# Editing a minibinder against a BON domain-containing protein

The target is a BON domain-containing protein from Neisseriales.

Target sequence: MKRIASRTLLLAALACSGAFAAHAVYADDAAVAAPTDEQLAISVKQVLDAEPELKPLDLKVSSKKGEVTIEGVMTDDQQMFKAGQAAEKVPGVKFVINKMEQKG

Starting minibinder sequence: SIAAMEAEIRRRALRFAGYFLINFEKLLKLKEKEGPKGEEAFERRKRALAEIYVKNLNKLLKKAKENGLEEQIKLVEEKIKKIEEIVANN

Structure prediction before any mutation:
Amino acid sequence: MKRIASRTLLLAALACSGAFAAHAVYADDAAVAAPTDEQLAISVKQVLDAEPELKPLDLKVSSKKGEVTIEGVMTDDQQMFKAGQAAEKVPGVKFVINKMEQKG
Amino acid sequence: SIAAMEAEIRRRALRFAGYFLINFEKLLKLKEKEGPKGEEAFERRKRALAEIYVKNLNKLLKKAKENGLEEQIKLVEEKIKKIEEIVANN
């Protein structure tokens, strides 16, 4: 009885430990000081490129002391708002200056 | 169609105005967090934010004027004026 329950708990713990271990590794990396502006710009660019509506726009990202600037030409103004929301969720971003312009 | 253009301009004008307010609130919270040493950054960010949204609203205003859409002209002008008032008062 106890050994069966212990094995079941170990299997659940391994599943949680697997997800938790991936989370813990990320948390250990998060204990490192704030990202550099270069790292932050790359991270934001990757997040923007992960959005299917934003990737074709080839948006340019720069950072200065956690202030992220996004530049590019948008085809729809909702792209501007989506880009801003995505960028601000990236750890280390203090503020987003969204300079996207609609063509025309 | 004219009705579709009117609806589009209205929708976009309200959207730009709303997102300005959301981002301006975030700017005010950041200003409070950064304190007096952040005053130059606050002023620069405030100006940049207003410039971006007013520029986009002016594009809508031009389209409304070119098509004689009087209600949309009034709406867009109201939103531009509101942004400028918020910036001037903060």

Every structure and binding outcome described here is predicted by computation rather than measured.

## Trial 1: Y53F

The edit Y53F leaves computed binding about where it is in the starting design. Binder position 53, in helix 2, rests against target M80 as either tyrosine or phenylalanine, which suggests that the hydroxyl adds little. Binder A48 also picks up a contact with target I97, to no evident benefit. The starting sequence remains the working design.

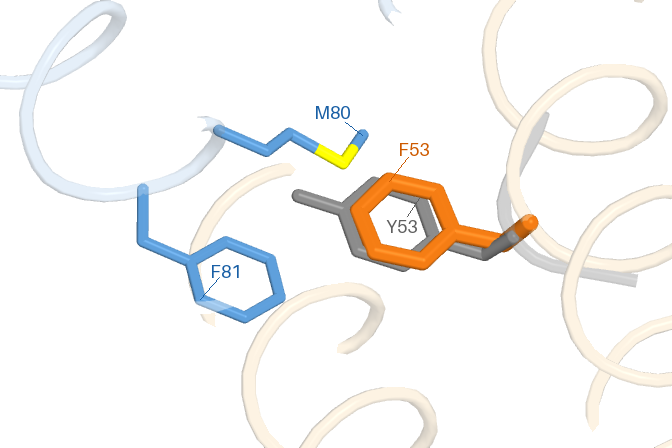
Y53F beside target M80 and F81, with the old side chain in gray, the new one in orange and target residues in blue. Each close-up shows one of several predicted models, with close polar atoms joined by dashes; some don't hold up in repeat predictions, and the text doesn't count them.

## Trial 2: Y19F and N23S

With Y19F and N23S together in helix 1, the binder ranks about the same. The ring at position 19 lies against target F81 with or without its hydroxyl, and position 23 only grazes target F95 as asparagine or as the smaller serine. The contacts hardly change, and neither edit is kept.

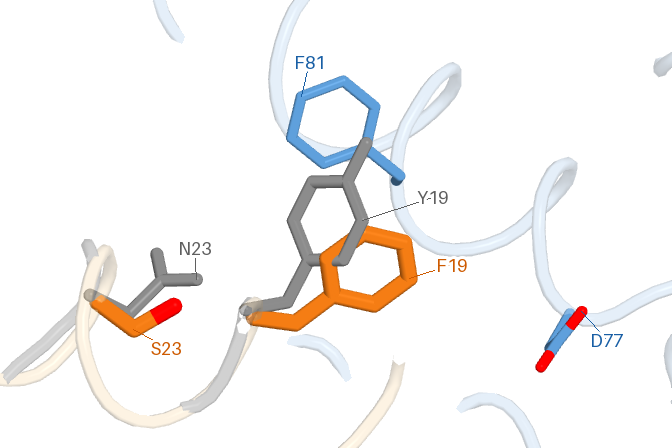
Y19F and N23S with target D77 and F81, the old binder laid onto the new pose.

## Trial 3: Y19F

Y19F alone also makes no appreciable difference to computed binding. The phenylalanine keeps the contact with target F81 and adds one with target D77, while binder R12 reaches target Q102. Extra contacts in a model need not mean a better design, and Y19 stays.

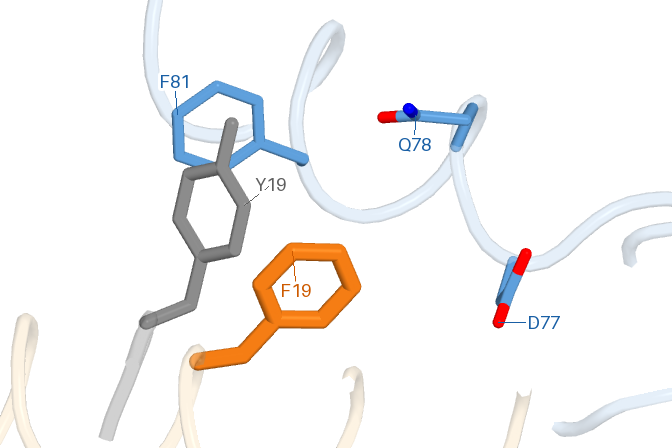
Y19F near target D77, Q78 and F81.

## Trial 4: K55Y

K55Y is predicted neither to stabilize nor to destabilize the complex. In helix 2, binder K55 forms a salt bridge with target E101. Tyrosine gives up the charge but hydrogen-bonds to the same glutamate and lies against it, so one kind of interaction may compensate for the other. The working design keeps its lysine.

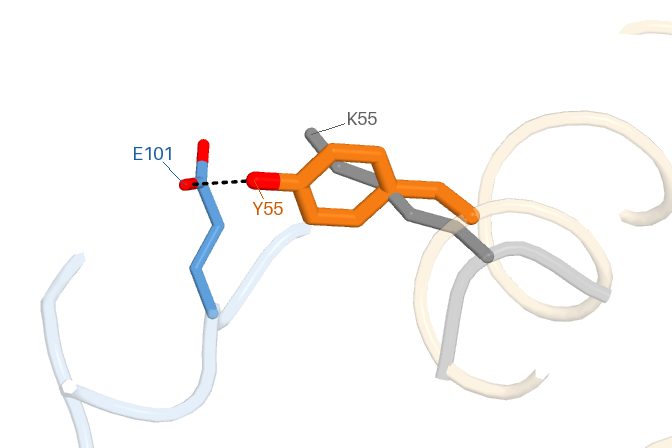
K55Y next to target E101.

## Trial 5: L30W

Computed binding goes down with L30W. The leucine in binder helix 1 makes a hydrophobic contact with target F95, whereas tryptophan finds no lasting partner on the target. The bulky indole probably cannot settle where leucine fits. Binder K55 gains packing against target E101, and binder N56 a hydrogen bond to the backbone of target M100, but these do not make up the difference. The edit is dropped.

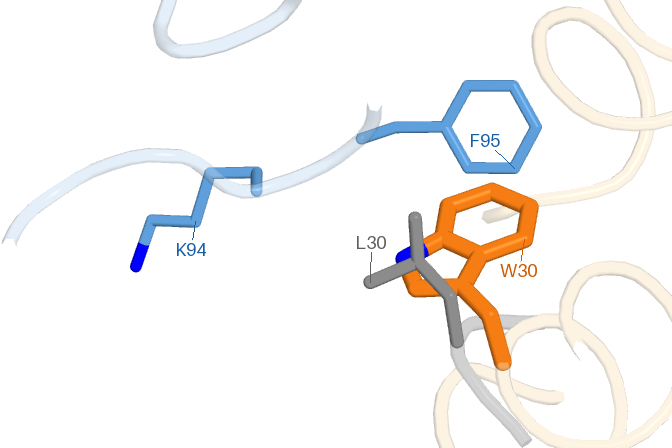
L30W with target K94 and F95.

## Trial 6: K26H and E34W

The pair K26H and E34W ranks far worse. In helix 1 of the working design, K26 forms a salt bridge with target E88, and E34 lies just within reach of target K94. The variant cannot be placed reliably on the target, so its contacts are unknown. A shorter, mostly neutral histidine would be a poor partner for E88, and tryptophan replaces an acid near a lysine, but either edit could be responsible. Both are discarded.

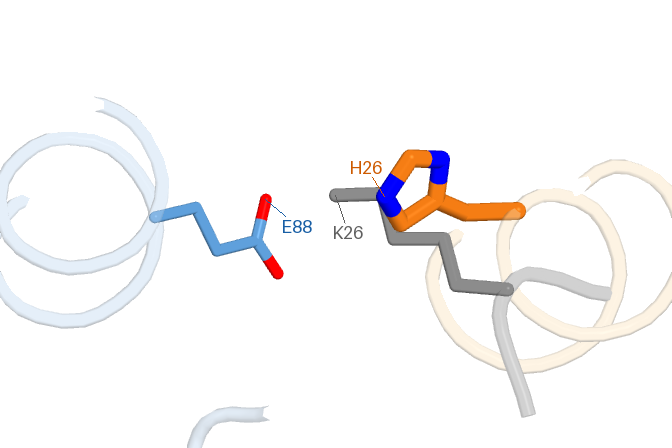
K26H with target E88.

## Trial 7: Y19F and G38E

Combining Y19F with G38E leaves computed binding essentially level. Binder F19 again meets target F81, and position 38, in a binder loop, has no consistent target contact as glycine or glutamate. A salt bridge appears between binder E34 and target K94, along with a contact between binder A48 and target I97, without lifting the ranking. The working design is unchanged.

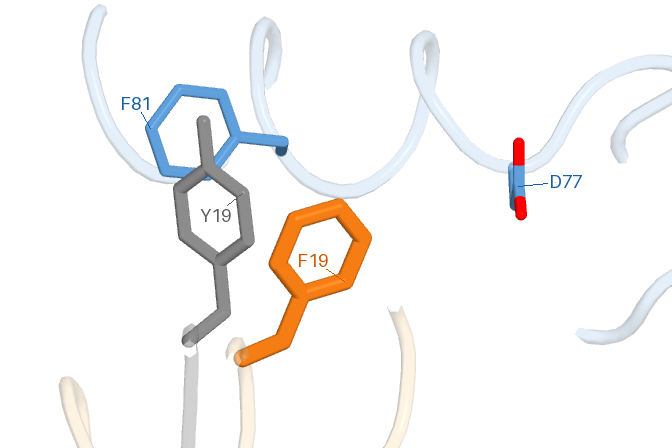
Y19F alongside target D77 and F81.

## Trial 8: R15H

R15H ranks on a par with the working design. Binder R15, in helix 1, forms a salt bridge with target D77 and lies along target Q78 and F81. Histidine offers only a hydrogen bond to D77, and binder R12 loses its hold on that aspartate too.

Meanwhile, binder R11 forms salt bridges with target D76 and D77, and binder A48 meets target I97. The neighboring arginines seem able to cover for one another at this acidic patch. The edit is not kept.

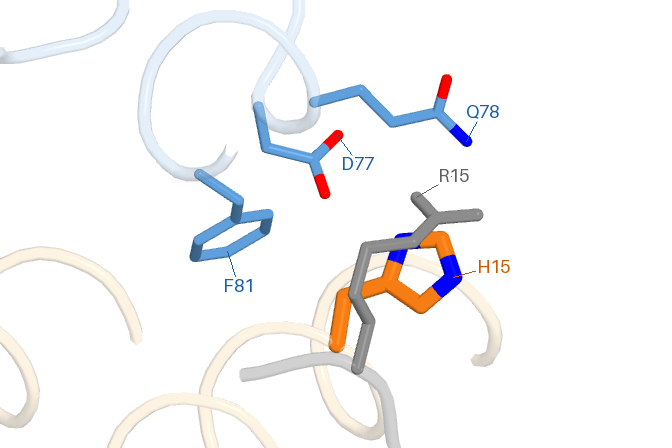
R15H with target D77, Q78 and F81.

## Trial 9: R11I and Y53F

Making R11I and Y53F together has little effect on computed binding. In helix 1, neither the working design's R11 nor the new isoleucine engages the target consistently. In helix 2, F53 now only brushes target F81, where Y53 rests on target M80. The contacts do not explain why that loss is tolerated. Neither edit is carried forward.

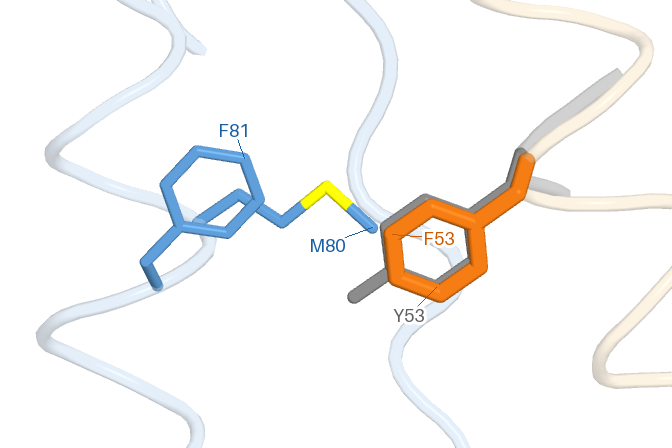
Y53F near target M80 and F81.

## Trial 10: L27F and R44E

L27F with R44E is predicted to destabilize the complex severely. Position 27 in binder helix 1 touches target F95 with either side chain. In helix 2, however, R44E removes the salt bridge to target E67 and puts a like charge in its place. Binder R12 also loses packing against target D77. The charge reversal is a plausible cause, though the trial does not separate it from the larger ring at 27. Both edits are dropped.

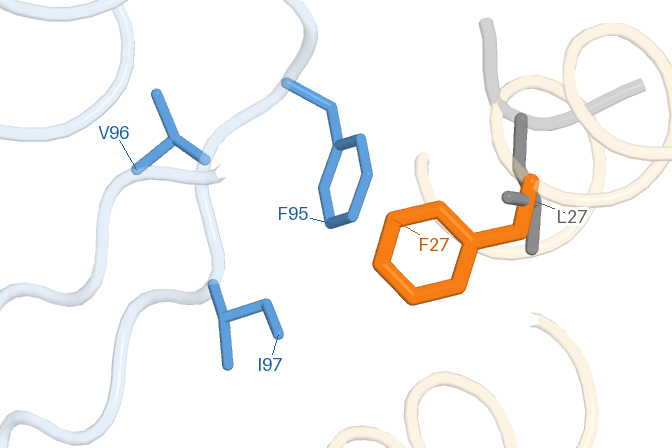
L27F with target F95, V96 and I97.

## Trial 11: Y19M

Computed binding goes up with Y19M. Tyrosine at this helix 1 position contacts target F81, while methionine lies against both M80 and F81 on the target helix. Binder R11 also gains salt bridges with target D76 and D77, and binder K55 settles against target E101.

Phenylalanine made no difference here, so removing the hydroxyl is unlikely to be the explanation. More likely, a flexible nonpolar chain follows this surface better than a rigid ring. Y19M enters the working design.

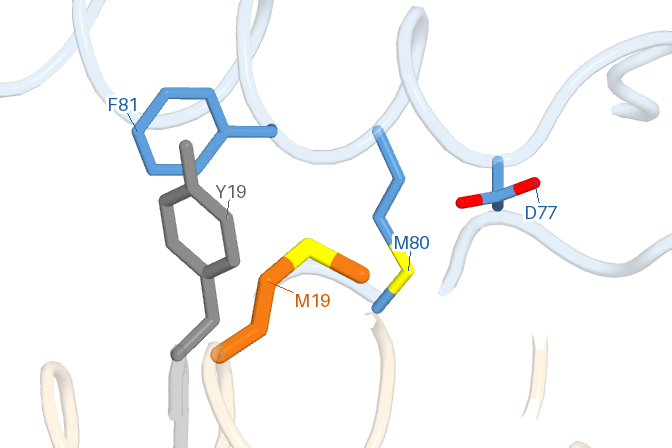
Y19M with target D77, M80 and F81.

## Trial 12: N23W and K26F

Adding N23W and K26F makes the design rank worse. In binder helix 1, N23 scarcely reaches target F95, whereas W23 spreads over target G84, E88 and V96. F26 meets target F95 but gives up the lysine's salt bridge to E88.

Farther along the helix, binder R15 trades packing against target D77 for F81, binder R11 loses target D76, and binder F16 loses target M80. The added aromatic surface apparently does not repay the lost interactions, and neither edit is kept.

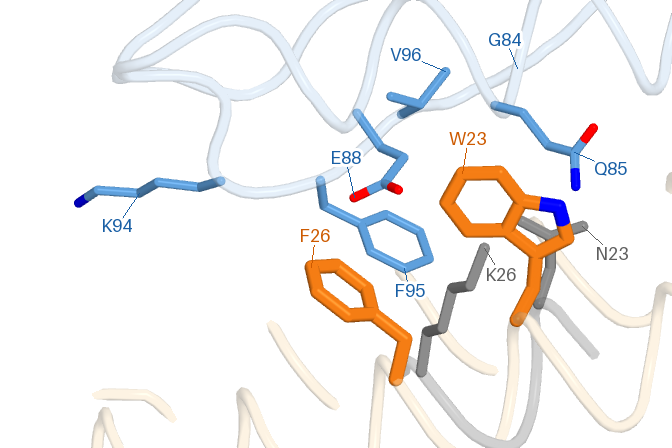
N23W and K26F among target G84, Q85, E88, K94, F95 and V96.

## Trial 13: I52W

With I52W, computed binding goes down sharply. The isoleucine in binder helix 2 sits against target N98 and K99. Tryptophan keeps both and extends to target M80, and binder R45 gains packing against target E67. But binder Y53 loses M80, and the salt bridges from binder R11 to target D76 and binder R15 to target D77 disappear. The large ring may crowd its neighbor and shift the binder as a whole. I52 stays.

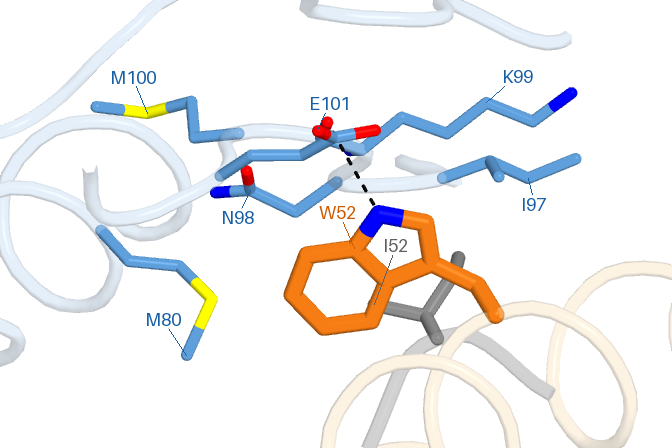
I52W with target M80 and the stretch from I97 to E101.

## Trial 14: V54T and K65R

Together, V54T and K65R are predicted to stabilize the complex. Both lie in binder helix 2, and neither position has a persistent target contact before or after, so the contacts do not explain the gain. An indirect effect on the helix is possible, and neither edit can be credited alone. Both join Y19M in the working design.

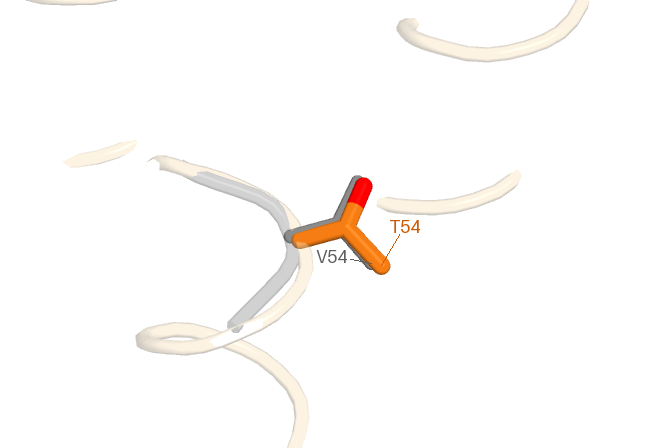
V54T, with no target residue close enough to be drawn.

## Trial 15: N56H

N56H ranks better than the working design. The asparagine in binder helix 2 only skims target M74, M80, M100, E101 and Q102. Histidine presses against M80 and hydrogen-bonds to the backbone of M100. Its ring offers both a flat face and polar nitrogens, which probably suits a site where a nonpolar side chain adjoins an available backbone group.

The gain comes despite lost packing between binder A48 and target I97, binder I52 and target N98, and binder K55 and target E101. N56H is carried forward.

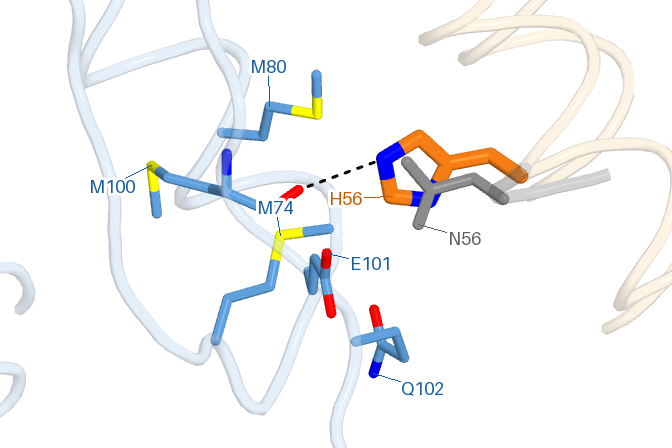
N56H among target M74, M80, M100, E101 and Q102.

## Trial 16: L49I

Computed binding holds steady with L49I. Leucine and isoleucine at this position in binder helix 2 both touch target F95. They have the same size and differ in where they branch, a difference this contact seems to tolerate. The working design retains L49.

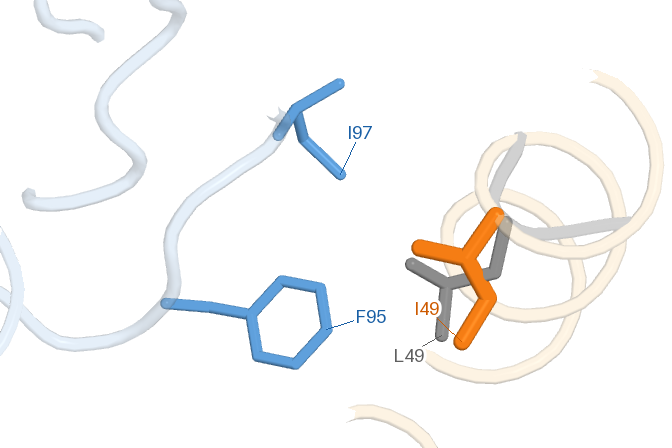
L49I beside target F95 and I97.

## Trial 17: L30G

L30G is predicted to destabilize the complex. In the working design, L30 lies against target K94 and F95, and glycine has no side chain to do so. Binder L27 also loses F95, binder M19 loses target M80, and binder R11 loses target D76, although binder I52 gains target I97.

Glycine may loosen helix 1 as well. Since tryptophan also lost the contact here, a medium-sized hydrophobic residue appears to fit best, and L30 stays.

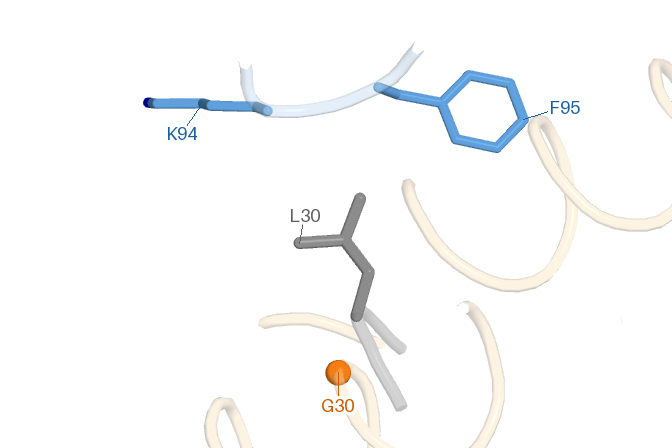
L30G with target K94 and F95.

## Trial 18: M19L and H56Q

When M19L and H56Q are made together, computed binding goes down. Binder L19 still contacts target M80 and F81. Binder Q56 preserves the hydrogen bond to the backbone of target M100 but lacks histidine's contact with M80, and binder R15 loses packing against target D77. This fits the idea that the ring at 56 matters, although leucine's branched shape at 19 could also contribute. Neither edit is kept.

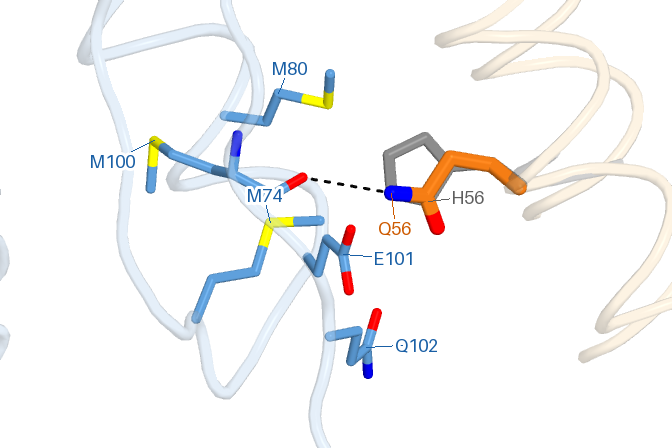
H56Q among target M74, M80, M100, E101 and Q102.

## Trial 19: R12F and R45E

The variant carrying R12F and R45E ranks far worse. In the working design, R12 in helix 1 pairs with target D77, while R45 in helix 2 pairs with target E67 and leans on target F95. The prediction gives no dependable arrangement for the variant, so no new contacts can be read. Removing positive charge at both acidic sites, and reversing it at one, is a likely cause, but each edit's share is unknown. Both are discarded.

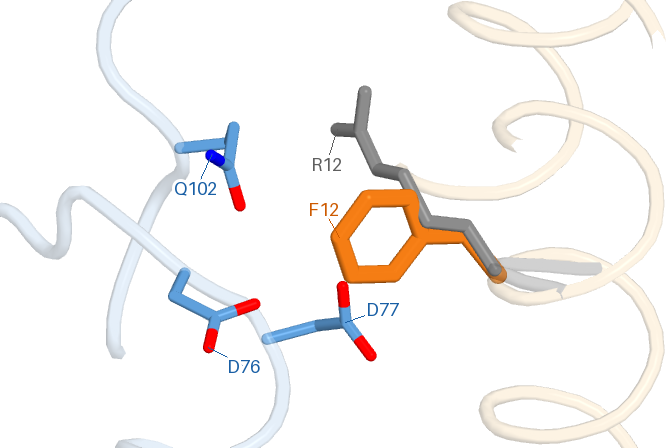
R12F with target D76, D77 and Q102, the variant laid onto the earlier design's pose.

## The final design

The best design overall carries Y19M, V54T, N56H and K65R. It ranks far better than the starting design, and its interface is predicted with confidence.

Final minibinder sequence: SIAAMEAEIRRRALRFAGMFLINFEKLLKLKEKEGPKGEEAFERRKRALAEIYTKHLNKLLKKARENGLEEQIKLVEEKIKKIEEIVANN

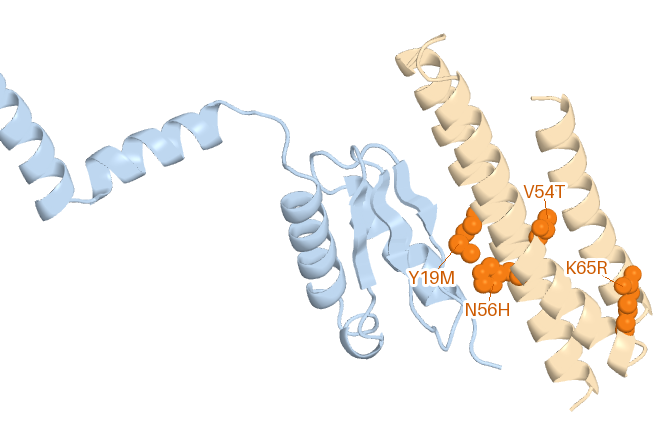
The whole final complex, with the target in pale blue, the binder in pale orange and the side chains that differ from the start as orange spheres.

## What this target wants from a binder

The predictions favor well-fitted side chains around target M80 and F81. At binder position 19, flexible methionine is preferred to tyrosine, while phenylalanine brings no gain. At 56, histidine combines contact with M80 and a hydrogen bond to the backbone of target M100. Binder F16, I52 and Y53 complete this region, touching target M74, K99 and M80 respectively.

Around target F95, the models favor medium-sized aliphatic residues, supplied by binder L27, L30 and L49. Position 49 accepts isoleucine, but position 30 fares worse with either glycine or tryptophan.

The target's acidic residues are met by positive charge. Binder R11, R12 and R15 serve the D76 and D77 patch, R44 and R45 pair with target E67, K26 with target E88, and K55 with target E101. Binder E34 supplies the opposite charge for target K94. Hydrogen-bonding replacements at 15 and 55 are tolerated in the starting design, whereas every variant that removes the charge at 26, 44 or 45 ranks lower, though always alongside a second edit.

The predictions argue against placing acids opposite target E67, against tryptophan at 30 or 52, and against stripping away the side chain at 30. They favor edits that improve the local fit while leaving the surrounding salt bridges intact.